Reading a minibinder interface, swap by swap

A tryptophan on one of the target's helices, with lysines a turn away, is the landmark of this site. The target is a phage transcriptional regulator from Megasphaera, or possibly one domain of it, and the binder is a 93-residue miniprotein. All structures and binding effects here, however plausible, are computed predictions rather than measurements.

Target sequence: MTSTEYLKLVYESEEKANMLLKEISQIQHDLLALNAIDYEKPRVSGGNGRNAMEDRIIGFLDKRDQMLREYLQTVNRPWEFKKLVECMDDERMQAIMKRHYLWHETWEKACEGICSDSWLRRKENGLRAQALEEFDKIFKKNKISSC

Starting binder: MKKRPYLFTNFDPDTGEIKEVEFDGDPTKEMKKLYKRLADLANKLIRKRRGRNREKDLDALLDALIVLKQYNKMDSEELKKAIKELEKELKEA

Predicted structure:
């Protein structure tokens, strides 16, 4: 996984976490509905109908557990990101990385108050490029799980 | 109005336990205490889940995780109410 791909995961992590919780809640609701149906089934069959219902329930449980694991990994991304950013020597680079990726400020706004004149707006783009380059070096040294 | 601090939560991906809670920014002492209390309650529910029936304790865990993720959207009174409800869930479990 590239540092650019990782930073996208960090940027999207809050929205993805909210979506995962909504989906896990829906699976939990569906499991309760399936269990209610199972109480109403006759127990006469040779297992064909019962086995199919049991397979559906197991499938929902497996999907729920997978999504919960994905949720935990997703909400850990900002923690991992913070630890990597804290390895940067320049506090200005740390600040703009947090402002953009955690607070979703535009790069222009994230650099506000750090660059004070119009020549520095051009250097503002350079500060972004320097921060991303330094982050890439730190990211490659620390080997982050992509899954 | 000041921007609320960013809440960082570090989970163990295998157990779901909250290993660490940190803030970036300046939380009030009251908000910091409330979120630490919430993390403690969530961990108690998580530990119960590992030892017993997962279906009931999963709902309590999801509720705690939702509150932790939405700290920016809750004032202190809403957070106190959510913690009180989680304490009830812990007693009933």

The binder lays two strands across the target's Trp79 and its neighbors, while its second helix meets the target's Leu21, Ile24 and Tyr71. Every swap is made in the binder, on the running best, which is initially the starting design.

With F11H, would the binder hold the target more firmly? Prediction: yes, more firmly. On the first strand, histidine keeps phenylalanine's contact with the target's Leu72 and its backbone hydrogen bond to Asn76, but leaves Val75. A more polar ring may suit this spot beside an asparagine. His11 is carried forward.

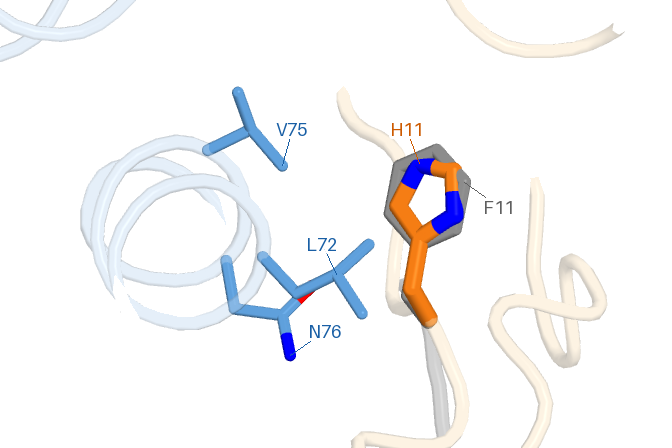
F11H beside the target's Leu72, Val75 and Asn76, with the old side chain gray, the new one orange and target residues blue. The close-ups each come from a single predicted structure, whose polar contacts are dashed; the discussion ignores those that don't recur across predictions.

Is the K3V variant worse at binding than the running best? Prediction: no, it is equivalent. Valine gives up this loop lysine's salt bridge to the target's Glu105 and finds no lasting partner. The bridge seems dispensable, or new contacts from the binder's Arg54 compensate. Lys3 stays.

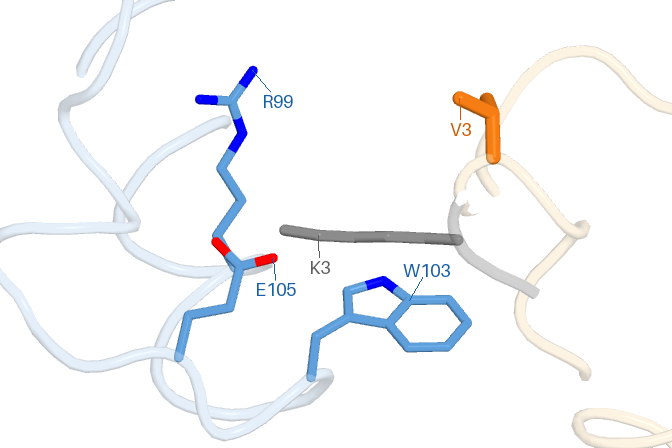
K3V near the target's Arg99, Trp103 and Glu105.

What is the verdict on N10K with K69N: tighter, looser or the same? Prediction: tighter. Position 10, on the first strand, rests against the target's Trp79 either way. On the second helix, Asn69 trades lysine's contact with the target's Leu21 for a hydrogen bond to Asn18, a plausible source of the gain, though the swaps come together. Both are kept.

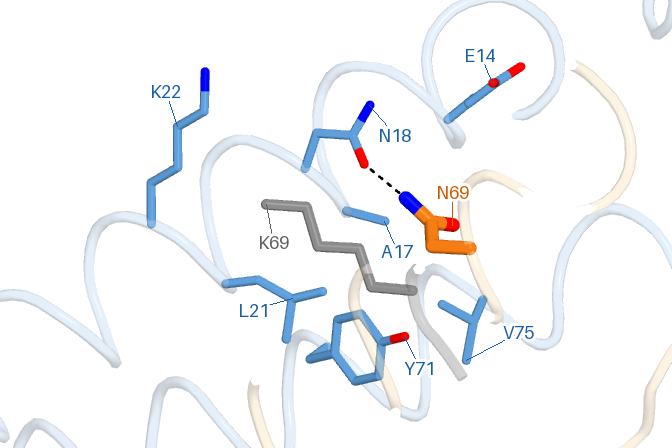
K69N near the target's Asn18, Leu21 and Tyr71.

In which direction does N69S push binding? Prediction: downward. Serine still hydrogen-bonds to the target's Asn18, so the contacts leave the loss unexplained. Perhaps the longer amide fits the gap better. Asn69 stays.

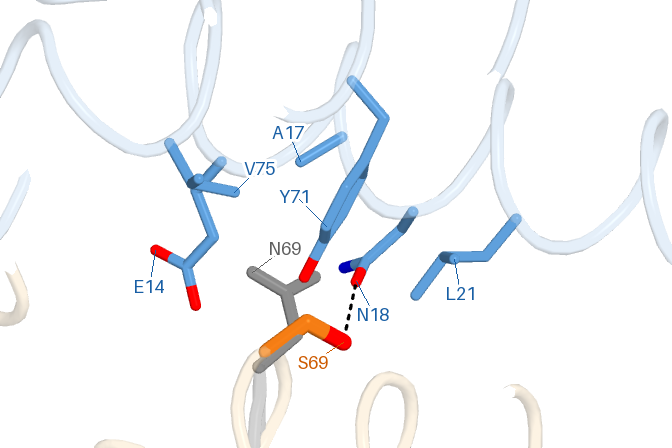
N69S near the target's Asn18 and Leu21.

Would K3R, E20G, L58F and K73R together give a firmer hold? Prediction: yes, firmer. Arg3 keeps the salt bridge to the target's Glu105 and adds a hydrogen bond to the backbone of Lys109. On the second helix, the larger Phe58 extends its reach to the target's Ile24. Arg73, in a loop, keeps a salt bridge to the target's Glu14 and adds contact with Trp103, while Gly20 on the second strand nearly lets go of Trp79. No single swap can claim the credit, and all four go forward.

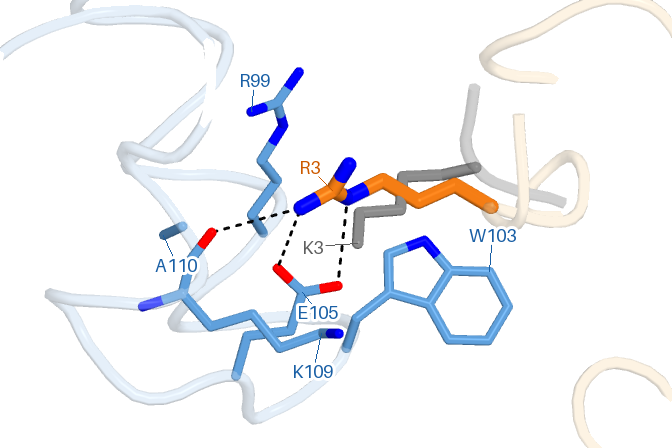
K3R near the target's Arg99, Glu105 and Lys109.

Does Y6V bind worse than the running best? Prediction: no, about equally. On the first strand, valine loses tyrosine's contact with the target's Leu102 but keeps Trp103, suggesting that a smaller nonpolar group suffices. Tyr6 remains.

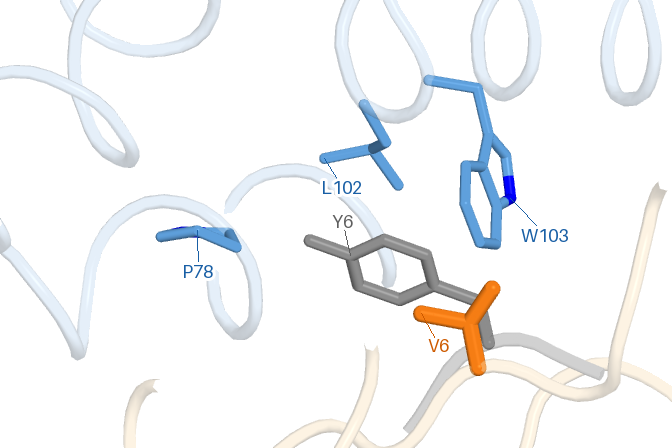
Y6V beside the target's Pro78, Leu102 and Trp103.

Is binding with L65K tighter, looser or the same? Prediction: looser. Leucine on the second helix lies against the target's Leu21 and Tyr71. Lysine keeps only Tyr71, adding a backbone hydrogen bond to it. A charged group probably suits this greasy patch poorly. Leu65 stays.

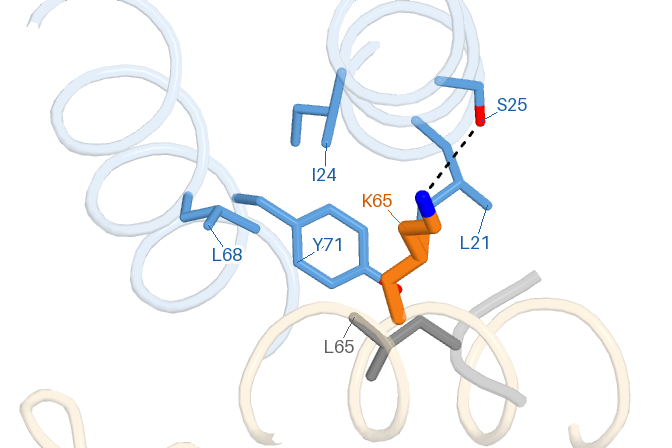
L65K near the target's Leu21, Leu68 and Tyr71.

Which way do D12E and F58L move binding? Prediction: nowhere; it stays put. Either acid at loop position 12 only grazes the target's Leu72. Leu58 loses the target's Ile24 but retains Gln28 and Arg64, so the ring may be optional. Neither swap is kept.

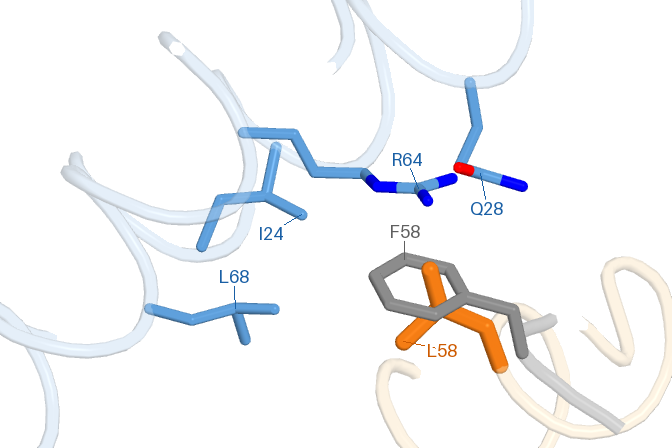
F58L beside the target's Ile24, Gln28 and Arg64.

Would T9K make the binder hold on more firmly? Prediction: no, about as firmly as before. Both side chains at this first-strand position merely skim the target's Val75, Asn76 and Trp79, which likely explains the indifference. Thr9 remains.

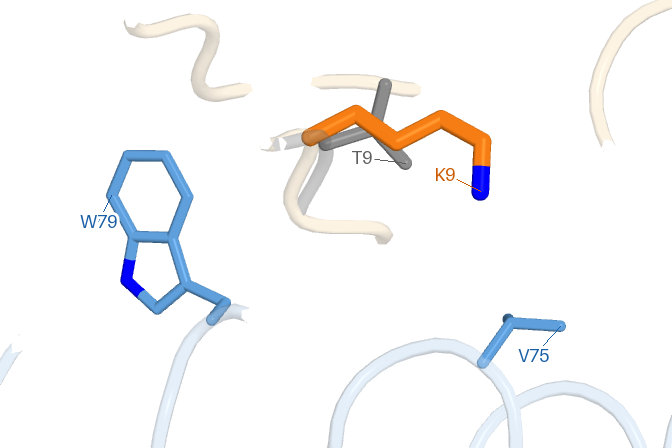
T9K near the target's Val75 and Trp79.

Is the K10N variant a worse binder than the running best? Prediction: no, it is better. The restored asparagine touches the target's Trp79 just as lysine does, while the binder's Arg3 and Arg4 gain contacts with Trp103. The cause is unclear, but the result hints that K69N drove the earlier paired gain. Asn10 is adopted.

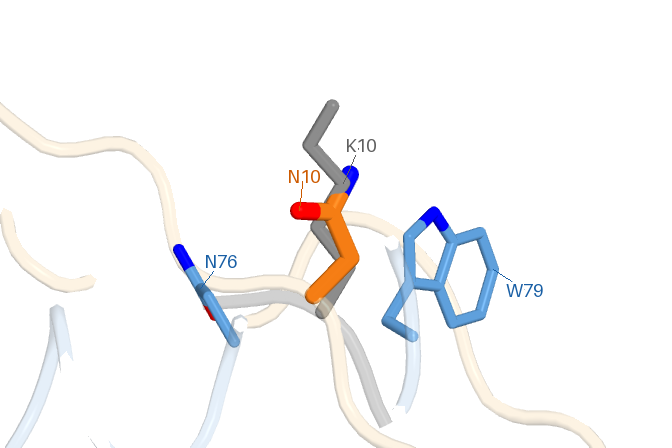
K10N beside the target's Asn76 and Trp79.

What is the verdict on Y6Q, G16Q, E22F and L65D together? Prediction: much looser. Gln6 keeps only Trp103 of tyrosine's target partners, and Gln16, in a loop, settles against Leu72. Phe22, on the second strand, forfeits salt bridges to the target's Lys82 and Lys83. Asp65 hydrogen-bonds to the target's Tyr71 but brings charge to a nonpolar patch. That echoes L65K, though the blame cannot be divided. All are discarded.

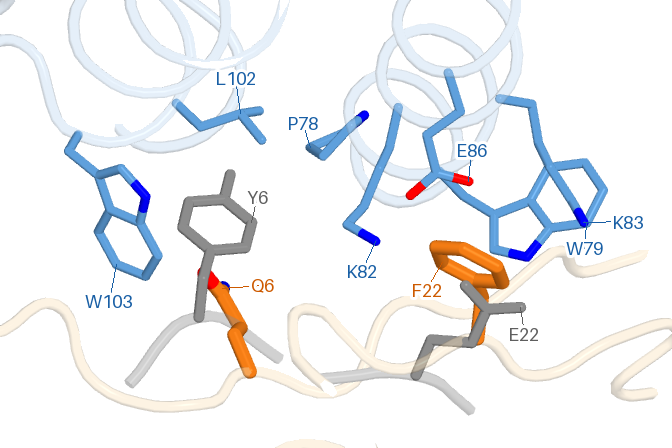
E22F and Y6Q near the target's Trp79, Lys82, Lys83 and Trp103.

In which direction does E22S push binding? Prediction: neither; it holds steady. Serine still touches the target's Trp79 and loses the salt bridges to Lys82 and Lys83, but it also removes a negative charge near Glu86. These effects may cancel. Glu22 stays.

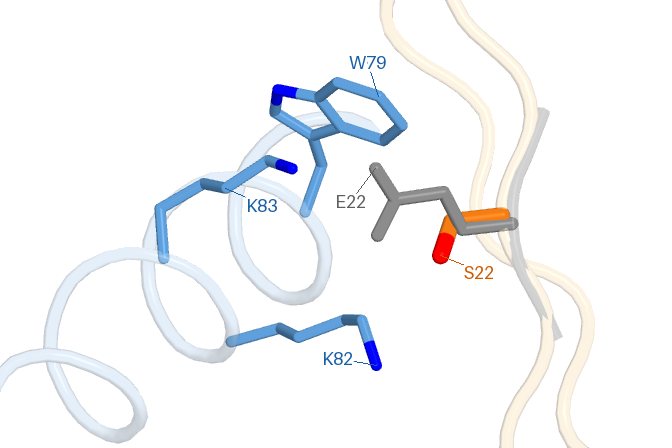
E22S beside the target's Trp79, Lys82 and Lys83.

Would V21L with G25D strengthen the hold? Prediction: no, it weakens. Second-strand position 21 hardly reaches the target's Trp79 either way, and loop residue Asp25 loses glycine's faint contact with Trp103. The binder's Arg4 and Asp24 lose their respective links to the target's Trp103 and Lys98, so the loop may have shifted. Both swaps are dropped.

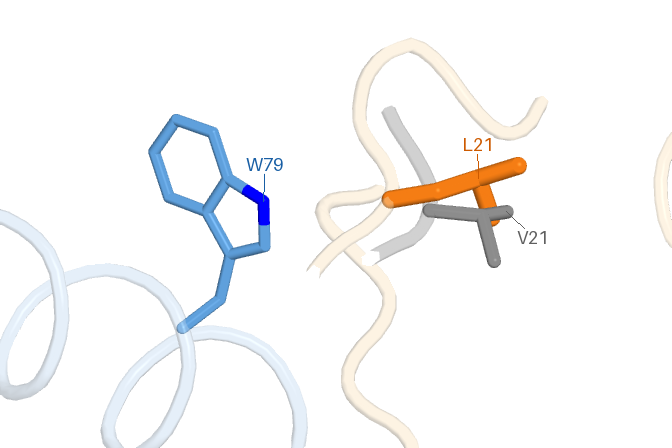
V21L near the target's Trp79.

Is the variant with H11L and E22Q worse than the running best? Prediction: yes, far worse. Leu11 touches the target's Leu72 and Asn76 but lacks the backbone hydrogen bond seen with both histidine and phenylalanine. Gln22 loses the salt bridges to the target's lysines. Since E22S tolerates that loss, suspicion falls on H11L, although it is not tested alone. Neither is kept.

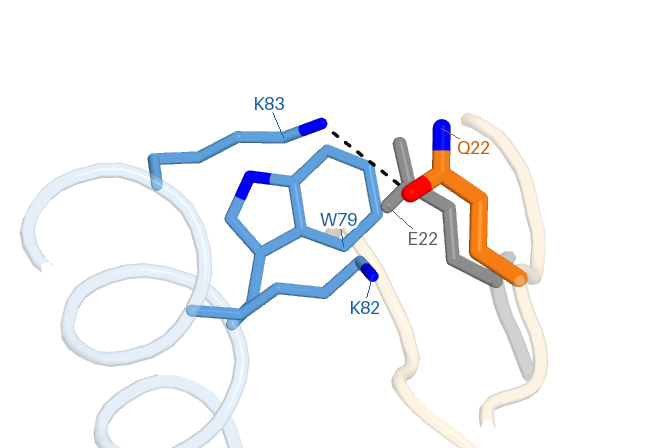
E22Q beside the target's Trp79, Lys82 and Lys83.

Does L65A give tighter, looser or the same binding? Prediction: looser. Alanine still touches the target's Tyr71 and gains a backbone hydrogen bond, but a methyl group presumably fills too little space. Together with L65K, this suggests that both bulk and nonpolar character matter. Leu65 stays.

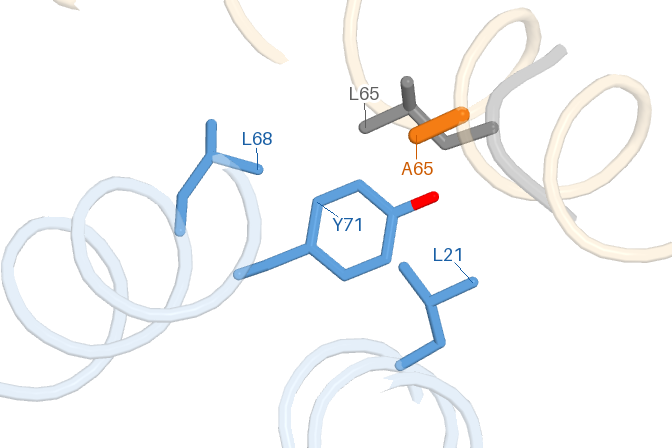
L65A near the target's Leu21, Leu68 and Tyr71.

Which way do R3Y, F8A, N10R and L62Y push binding? Prediction: downward. Tyr3 loses arginine's target contacts, including the Glu105 salt bridge. Ala8, on the first strand, keeps the target's Pro78 and Trp79 but no longer reaches Lys82 or Leu102, while Arg10 still touches Trp79. On the second helix, Tyr62 keeps the target's Ile24 and exchanges Ser25 and Gln28 for Leu21. Losing the Phe8 ring is a plausible but unisolated cause. None is kept.

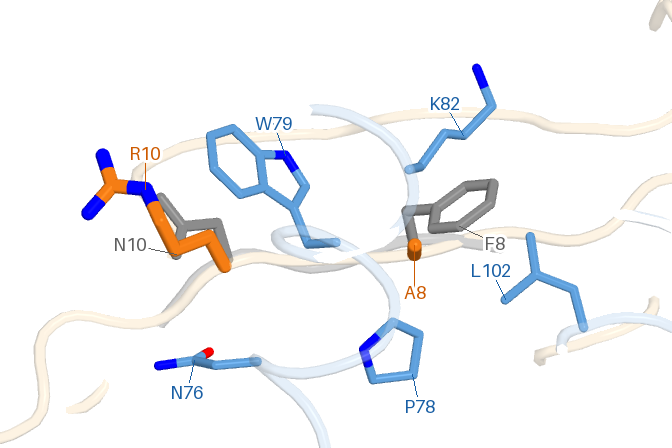
F8A and N10R near the target's Pro78, Trp79, Lys82 and Leu102.

The overall best is the K10N variant, which differs from the start by K3R, F11H, E20G, L58F, K69N and K73R. It is predicted to bind far better than the starting design, with a confidently modelled interface.

Final binder: MKRRPYLFTNHDPDTGEIKGVEFDGDPTKEMKKLYKRLADLANKLIRKRRGRNREKDFDALLDALIVLNQYNRMDSEELKKAIKELEKELKEA

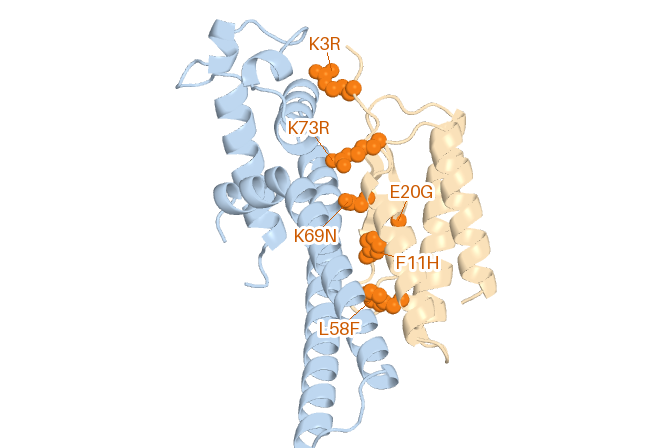
The final complex, with the target pale blue, the binder pale orange and side chains that differ from the start as orange spheres.

What does this target want? On the binder's first strand, the predictions favor histidine at 11, with its backbone bonded to the target's Asn76, and asparagine over lysine at 10, against Trp79. Phe8 spans the target's Pro78, Trp79, Lys82 and Leu102 and looks worth preserving, though the evidence comes from a combined variant. On the second helix, they favor a bulky nonpolar leucine at 65 against the target's Tyr71, asparagine at 69 facing Asn18, and nonpolar side chains at 58 and 62 near Ile24 and Gln28.

Binder positions 3, 6, 9 and 22 each tolerate a swap, and the salt bridges from 3 and 22 appear negotiable. The predictions argue against charge or a tiny side chain at 65, against serine at 69 and, less certainly, against leucine at 11 or the pairing of V21L with G25D.